User: The target is the flagellar biosynthesis regulatory protein FlaF.

Target sequence: MYQFSYAEIMEDGVADAKDRERQALTRSIELLTLARQEEGYTRQAIEALFYTRRVWIRLIEDLKQPENQLDAELRANLISIAIWILKECDRIRKRQSTNFQGIIDVTTIIRDGLK

Starting binder: YRRLVRILRRLIKNPANREPARLLIKVYLHIARAAGDEELIRVLKRTRRTLREYKEAAGEPIEEDDIDDQ

Structure prediction before any mutation:
């Protein structure tokens, strides 16, 4: 039960930030999984896509921070993955794709790699 | 490593997901090489070869990093 924490004030620890990112990615997976079960264009699907988009945009912003210690090649590849997610979310929103599973799978792999 | 490979293989089977699968393999190869994890490197190279095989069967363009898995 994370939603009602005062963690929004100022959590500047690297470990805390990574944990919040992992939790946000997990929430995205949960919402997308529910949307996948509904099949079709539903309010639940719209909410899942919107939340997922916000999570991945925040990840891109973190990867672009000048003090980010990850290798430049690694950061570039992760940003490219995030851009794919945003484009796929947009395609689903436009009813040009139903690839919830692909977004879930990519998000799961990235979440499991954040430690 | 089994969950990672299982998910990557599922992504590879769908043409729509092959690009992020390619990028994910690159990401994890980078991490595995930095850590000196020879087993993970070997597993990821095998997965990359599988991606190449699916692309060849589908007639898709082959990226340089999809081929040189030596």
């Amino acid at each position: 039960m994370y939603q009602f924490s005062y963690a929004e004030i100022m959590e500047d620890g690297v470990a805390d930030a990574k944990d919040r990112e992992r939790q946000a990615l997990t929430r995205s997976i949960e919402l997308l999984t529910l949307a996948r079960q509904e099949e079709g264009y539903t309010r639940q699907a719209i909410e899942a896509l919107f939340y997922t988009r916000r999570v991945w945009i925040r990840l891109i912003e973190d990867l672009k921070q000048p003090e980010n210690q990850l290798d430049a090649e690694l950061r570039a590849n992760l940003i490219s993955i995030a851009i794919w997610i945003l484009k796929e979310c947009d395609r689903i929103r436009k009813r040009q794709s139903t690839n919830f599973q692909g977004i879930i799978d990519v998000t799961t792999i990235i979440r499991d790699g954040l430690k | 490593y089994r969950r990672l490979v299982r998910i990557l293989r599922r992504l590879i089977k769908n043409p729509a997901n092959r690009e992020p699968a390619r990028l994910l393999i690159k990401v994890y190869l980078h991490i595995a090489r930095a850590a000196g994890d020879e087993e993970l490197i070997r597993v990821l190279k095998r997965t990359r070869r599988t991606l190449r095989e699916y692309k060849e069967a589908a007639g898709e363009p082959i990226e340089e990093d999809d081929i040189d898995d030596q």

Expert: All structures and binding outcomes here are predictions, with no experimental measurements behind them.

User: The first round changes binder Leu24, which sits against target Ile81, Val106, Ile109 and Ile110, to Tyr. Better, worse or tie?

Expert: Worse, by prediction. Tyr keeps those neighbours and hydrogen-bonds to the target backbone at Val106 and Ile110, but binder Tyr28 loses its bonds to the backbone of target Ile109 and Gly113. The larger ring may disturb the fit nearby.

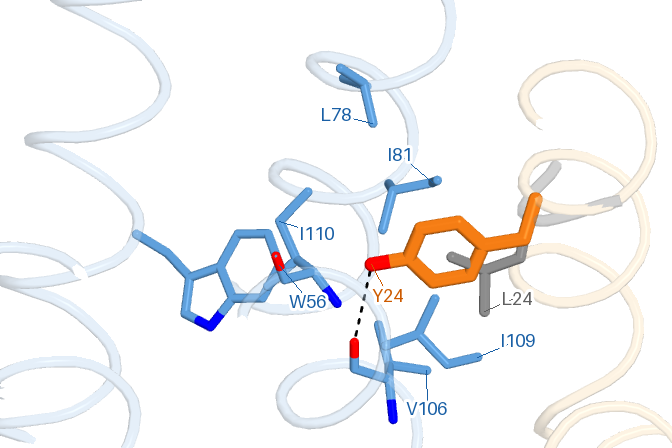
Binder Leu24 to Tyr, with the old side chain gray, the new one orange, and target residues including Ile81, Val106 and Ile110 blue. Here and below, any dashes link polar atoms that lie close in one sampled model; the description keeps to bonds found in a majority of the models.

User: Gain, loss or no change from binder Arg3 to Trp, Asn17 to His and Tyr28 to Asp? Arg3 lies near target Arg111, Asn17 hydrogen-bonds to target Asn99, and Tyr28 makes those backbone bonds.

Expert: A predicted loss. Trp meets target Asp112, and His keeps the Asn99 bond while touching target Trp84. Asp only grazes target Ile109. Losing the backbone bonds is a plausible cause, though no change is isolated.

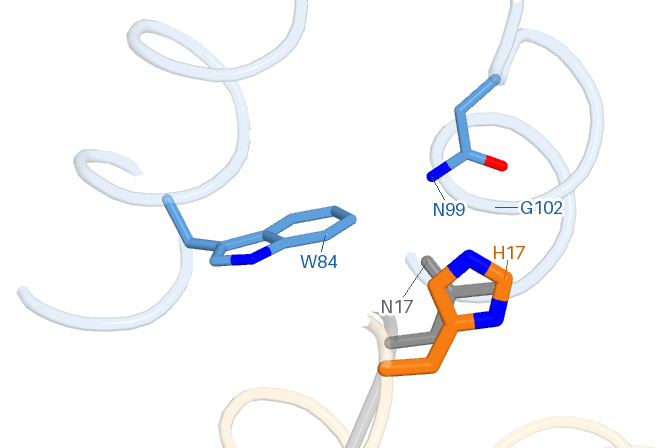
Binder Asn17 to His, with target Trp84, Asn99 and Gly102.

User: Binder Asp66 is in a loop with no lasting target contact. How would Asp66 to Glu affect the interaction?

Expert: It is predicted to strengthen it, making this the best design so far. Glu has no lasting contact either, so the contacts don't explain the gain.

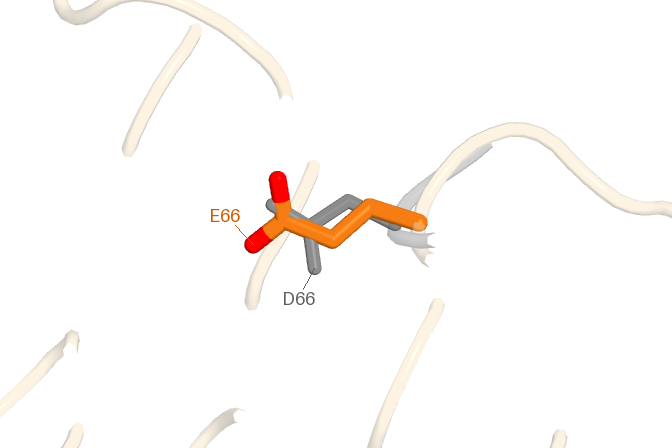
Binder Asp66 to Glu, with no target residue near enough to draw.

User: Do binder Arg3 to Lys, Ile7 to Leu and Pro61 to Glu weaken the interaction? Arg3 now pairs with target Asp112, Ile7 touches target Asp105, Thr108 and Ile109, and Pro61 has no regular partner.

Expert: No, the modelled interaction is essentially unaffected, and the changes aren't kept. Lys preserves the charge and salt bridge, Leu retains Thr108 and Ile109, and Glu stays off the interface.

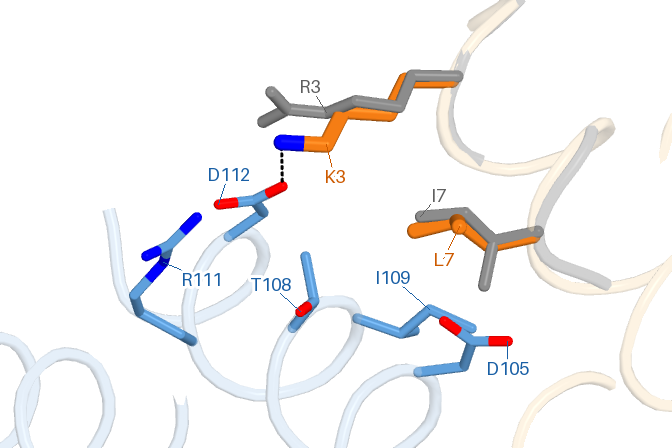
Binder Ile7 to Leu and Arg3 to Lys, with target Thr108, Ile109, Arg111 and Asp112.

User: Take binder Ile7 to Leu alone, in the first helix against target Asp105, Thr108 and Ile109. Better, worse or tie?

Expert: A computed tie, so Ile stays. Leu gives up Asp105 but covers Thr108 and Ile109, suggesting that either hydrophobic shape serves.

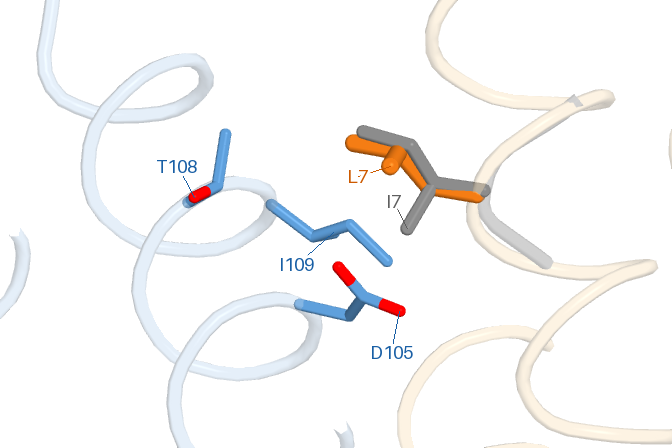
Binder Ile7 to Leu, with target Asp105, Thr108 and Ile109.

User: Gain, loss or no change from binder Arg3 to Gln, Leu23 to Tyr and Leu24 to Glu? Arg3 pairs with target Asp112, Leu23 touches target Ser80 and Ile81, and Leu24 faces the target's hydrophobic patch around Val106.

Expert: A predicted loss. Gln gives up the salt bridge, Tyr keeps the same neighbours, and Glu loses Val106. Placing a charge among nonpolar side chains is probably costly, but the other changes may contribute.

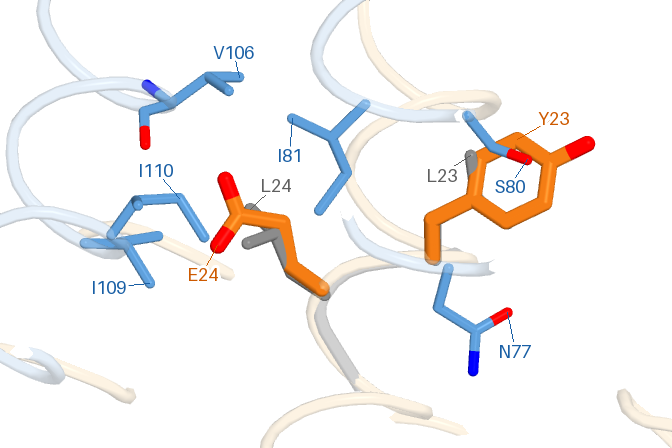
Binder Leu24 to Glu and Leu23 to Tyr, with target Ser80, Ile81, Val106 and Ile109.

User: How would binder Arg10 to Ile, Leu11 to Glu and Leu24 to Met affect the interaction? Arg10 forms a salt bridge with target Asp105, Leu11 touches target Asp105 and Val106, and Leu24 covers the hydrophobic patch.

Expert: They are predicted to weaken it greatly. The salt bridge disappears, Glu sits beside the negative Asp105, and Met loses target Ile81 and Ile110. Trading attraction for repulsion is one likely factor.

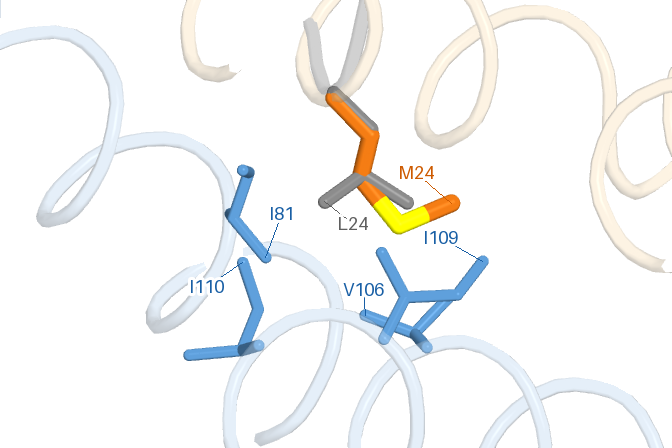
Binder Leu24 to Met, with target Ile81, Val106, Ile109 and Ile110.

User: Do binder Arg10 to His, Leu23 to Ala and Val27 to Thr weaken the interaction? Arg10 pairs with target Asp105, Leu23 meets target Ser80 and Ile81, and Val27 rests against target Leu74, Asn77 and Leu78.

Expert: Yes, predicted binding weakens. His loses the salt bridge, Ala keeps only Ile81, and Thr merely brushes its neighbours. Together these losses may outweigh a new hydrogen bond from binder His30 to target Asp71.

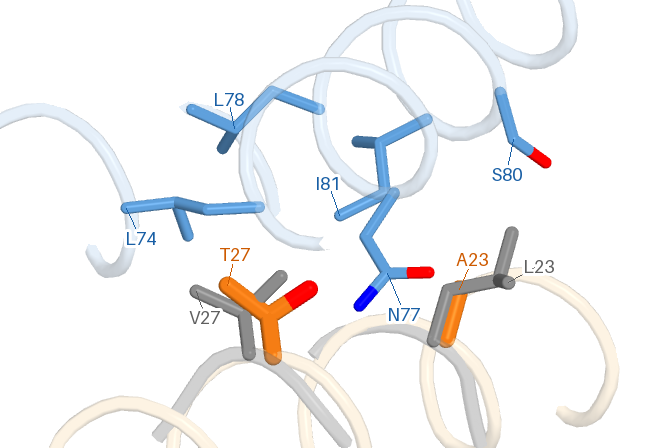
Binder Val27 to Thr and Leu23 to Ala, with target Leu74, Asn77, Leu78 and Ile81.

User: Better, worse or tie for binder Ile7 to Leu, Asn17 to Lys and Leu24 to Ile? Ile7 lies along target Asp105, Thr108 and Ile109, Asn17 bonds to target Asn99, and Leu24 covers the hydrophobic patch.

Expert: Far worse, by prediction. Leu drops Asp105, Lys keeps the Asn99 bond and reaches target Gly102, and Ile loses target Ile81 and Ile110. Since Ile7 to Leu ties alone, suspicion falls on the longer, charged Lys or the differently branched Ile.

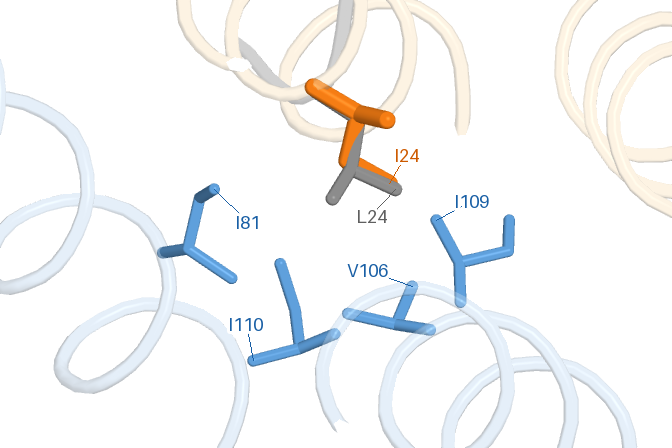
Binder Leu24 to Ile, with target Ile81, Val106, Ile109 and Ile110.

User: Gain, loss or no change from binder Tyr1 to Asn, Ile7 to Leu and Leu24 to Ala? Tyr1 has no regular partner, Ile7 meets target Asp105, Thr108 and Ile109, and Leu24 covers the hydrophobic patch.

Expert: A large predicted gain, and all three changes join the best design so far. Asn makes no lasting contact, Leu keeps Thr108 and Ile109, and Ala only skims target Ile81 and Ile109. Binder Lys26 now touches target Asn77, and binder Tyr28 settles against target Gly113. A small residue at 24 may let the second helix seat better, but its effect isn't isolated.

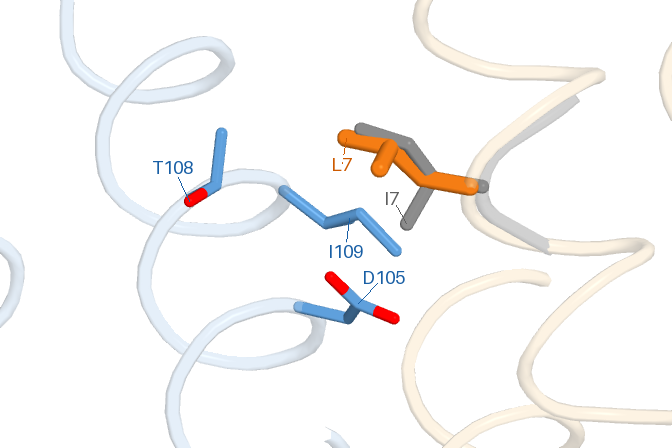
Binder Ile7 to Leu, with target Asp105, Thr108 and Ile109.

User: Binder Val27 touches target Leu74, Asn77 and Leu78. How would Val27 to Gln affect the interaction?

Expert: It likely wouldn't change predicted binding, so Val stays. Gln keeps both leucines and hydrogen-bonds to Asn77, while binder Lys26 loses that contact, perhaps an even trade.

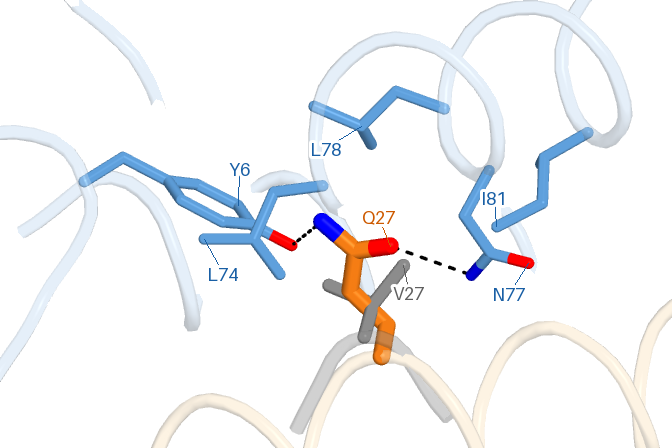
Binder Val27 to Gln, with target Leu74, Asn77 and Leu78.

User: Do binder Leu4 to Gly, Leu11 to Val and Tyr28 to Phe weaken the interaction? Leu4 touches target Ile109, Leu11 meets target Gly102, Asp105 and Val106, and Tyr28 bonds to the target backbone at Ile109 and Gly113.

Expert: Yes, the modelled interaction weakens. Gly hardly reaches Ile109, Val keeps only Asp105, and Phe stays in contact but lacks the hydroxyl for those bonds. Any of these could contribute.

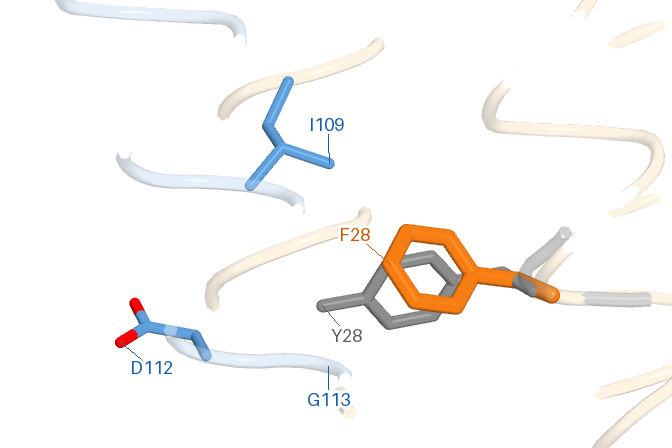
Binder Tyr28 to Phe, with target Ile109, Asp112 and Gly113.

User: Better, worse or tie for binder Arg3 to Lys, Ala16 to Asp and His30 to Ala? Arg3 pairs with target Asp112, Ala16 grazes target Trp84 and Asn99, and His30 touches target Asp71 and Leu74.

Expert: A predicted tie, not carried forward. Lys keeps the salt bridge, Asp remains peripheral, and Ala loses contact, suggesting that His30 is dispensable.

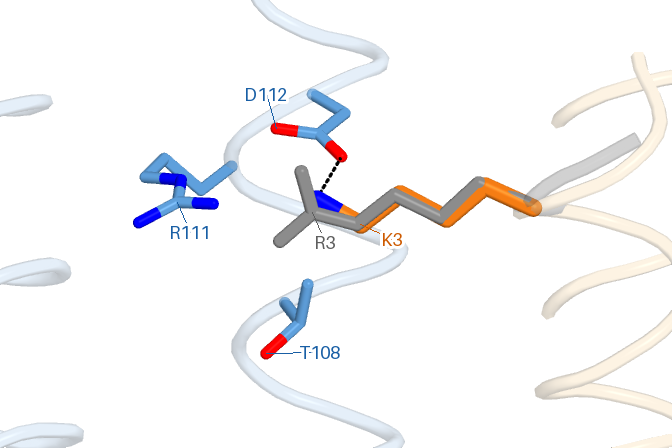
Binder Arg3 to Lys, with target Thr108, Arg111 and Asp112.

User: Binder Ile31 just brushes target Gly113. Gain, loss or no change from Ile31 to Glu?

Expert: No change is predicted, so Ile stays. Glu skims target Leu74, and binder Tyr28 sits less snugly against Gly113. This edge position seems to tolerate a charge.

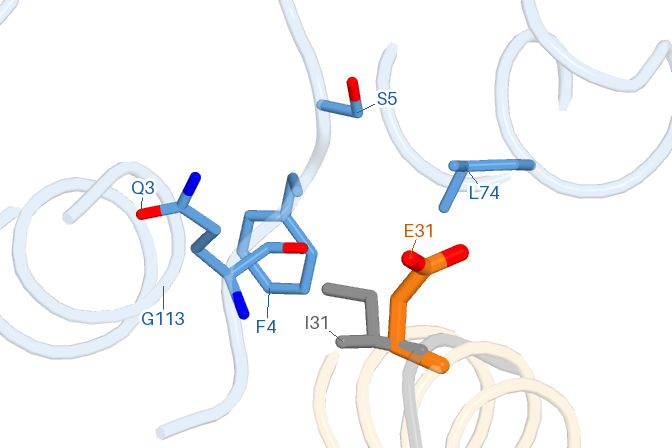
Binder Ile31 to Glu, with target residues including Leu74 and Gly113.

User: How would binder Arg10 to His, Leu11 to Gly and Pro20 to Leu affect the interaction? Arg10 pairs with target Asp105, Leu11 meets target Gly102, Asp105 and Val106, and Pro20 rests against target Trp84 and Val106.

Expert: They are expected to weaken it greatly. The binder can't be placed reliably, so its new contacts are unknown. Removing a charge, putting flexible Gly in a helix and adding bulk at 20 are all possible causes.

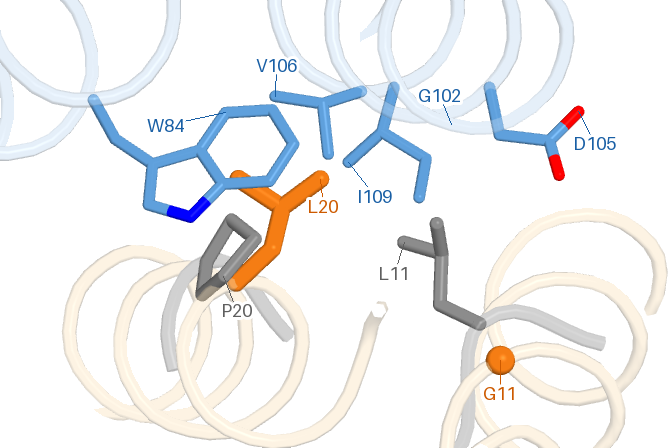
Binder Pro20 to Leu and Leu11 to Gly, with target Trp84, Gly102, Asp105 and Val106.

User: Binder Asn14, in a loop, lightly touches target Asn99. Does Asn14 to Ser weaken the interaction?

Expert: No, predicted binding is essentially unaffected, and Asn stays. Ser loses that faint contact, which probably contributes little.

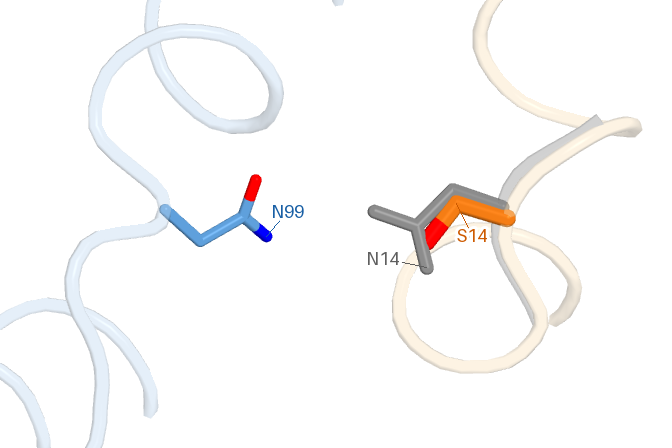
Binder Asn14 to Ser, with target Asn99.

User: Binder Ala16 grazes target Trp84 and Asn99. Better, worse or tie for Ala16 to Arg?

Expert: A computed tie, so Ala stays. Arg touches Asn99 and forms a salt bridge with target Glu88. Water competes for charges at an interface's rim, which may cancel the benefit.

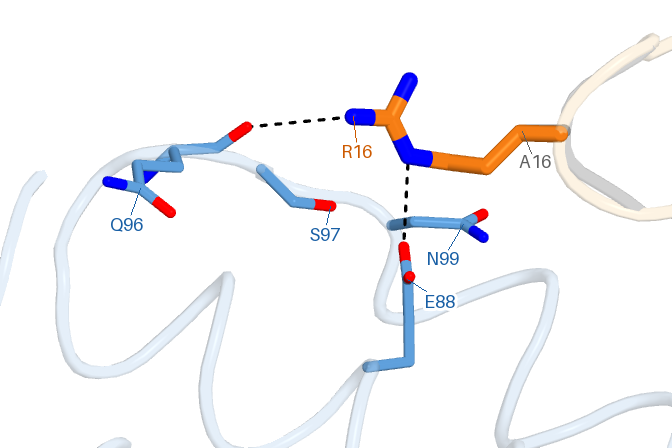
Binder Ala16 to Arg, with target Glu88 and Asn99.

User: Binder Asn17 hydrogen-bonds to target Asn99. Gain, loss or no change from Asn17 to Ile?

Expert: A large predicted loss. Ile trades the bond for contact with target Trp84, Gly102 and Val106, while binder Leu11 shifts from target Gly102 and Val106 toward Ile109. The small polar Asn probably both anchors this region and leaves room for Leu11.

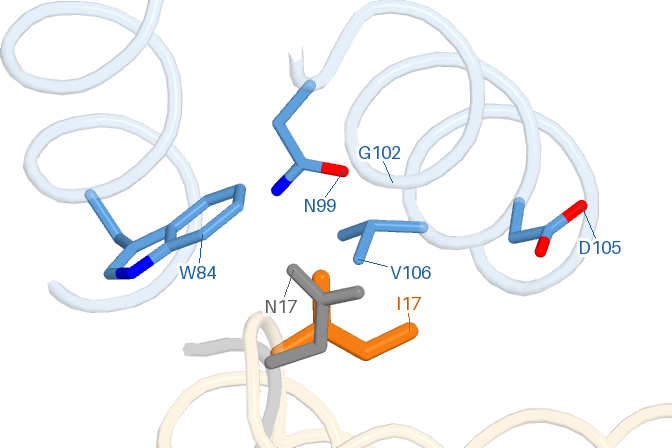
Binder Asn17 to Ile, with target Trp84, Asn99, Gly102 and Val106.

User: Which design is best overall?

Expert: The one carrying Tyr1 to Asn, Ile7 to Leu, Leu24 to Ala and Asp66 to Glu. It is predicted to bind far better than the start, with a confidently modelled interface.

Final binder: NRRLVRLLRRLIKNPANREPARLAIKVYLHIARAAGDEELIRVLKRTRRTLREYKEAAGEPIEEDEIDDQ

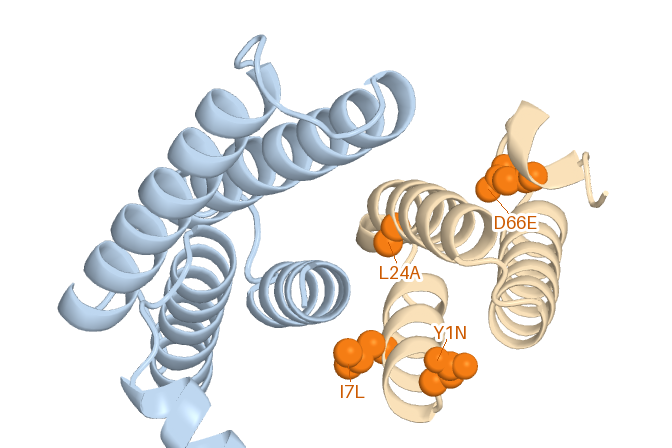
The final complex, with the target pale blue, the binder pale orange, and side chains that differ from the start as orange spheres.

User: What does this target want from a binder?

Expert: The predictions favor two helices presenting a nonpolar face. On the first, binder leucines 4, 7, 8 and 11 cover the target around Val106 and Ile109. On the second, binder Pro20, Leu23 and Val27 meet target Trp84, Ile81, Leu74 and Leu78, with Gln also tolerated at 27. The best design has a small Ala at 24.

They also favor polar anchors: binder Asn17 for target Asn99, binder Arg10 for target Asp105, Arg or Lys at binder position 3 for target Asp112, and the binder's Tyr28 hydroxyl for the target backbone. Of these, only Asn17 is tested alone.

On the binder, the predictions argue against Ile at 17 and Tyr at 24. Less certainly, since the changes come in groups, they argue against acidic residues at 11, 24 or 28 and against shrinking Leu4, Leu11 or Leu23. Binder positions 14, 16, 30 and 31 appear tolerant, with no predicted gain from the changes tried.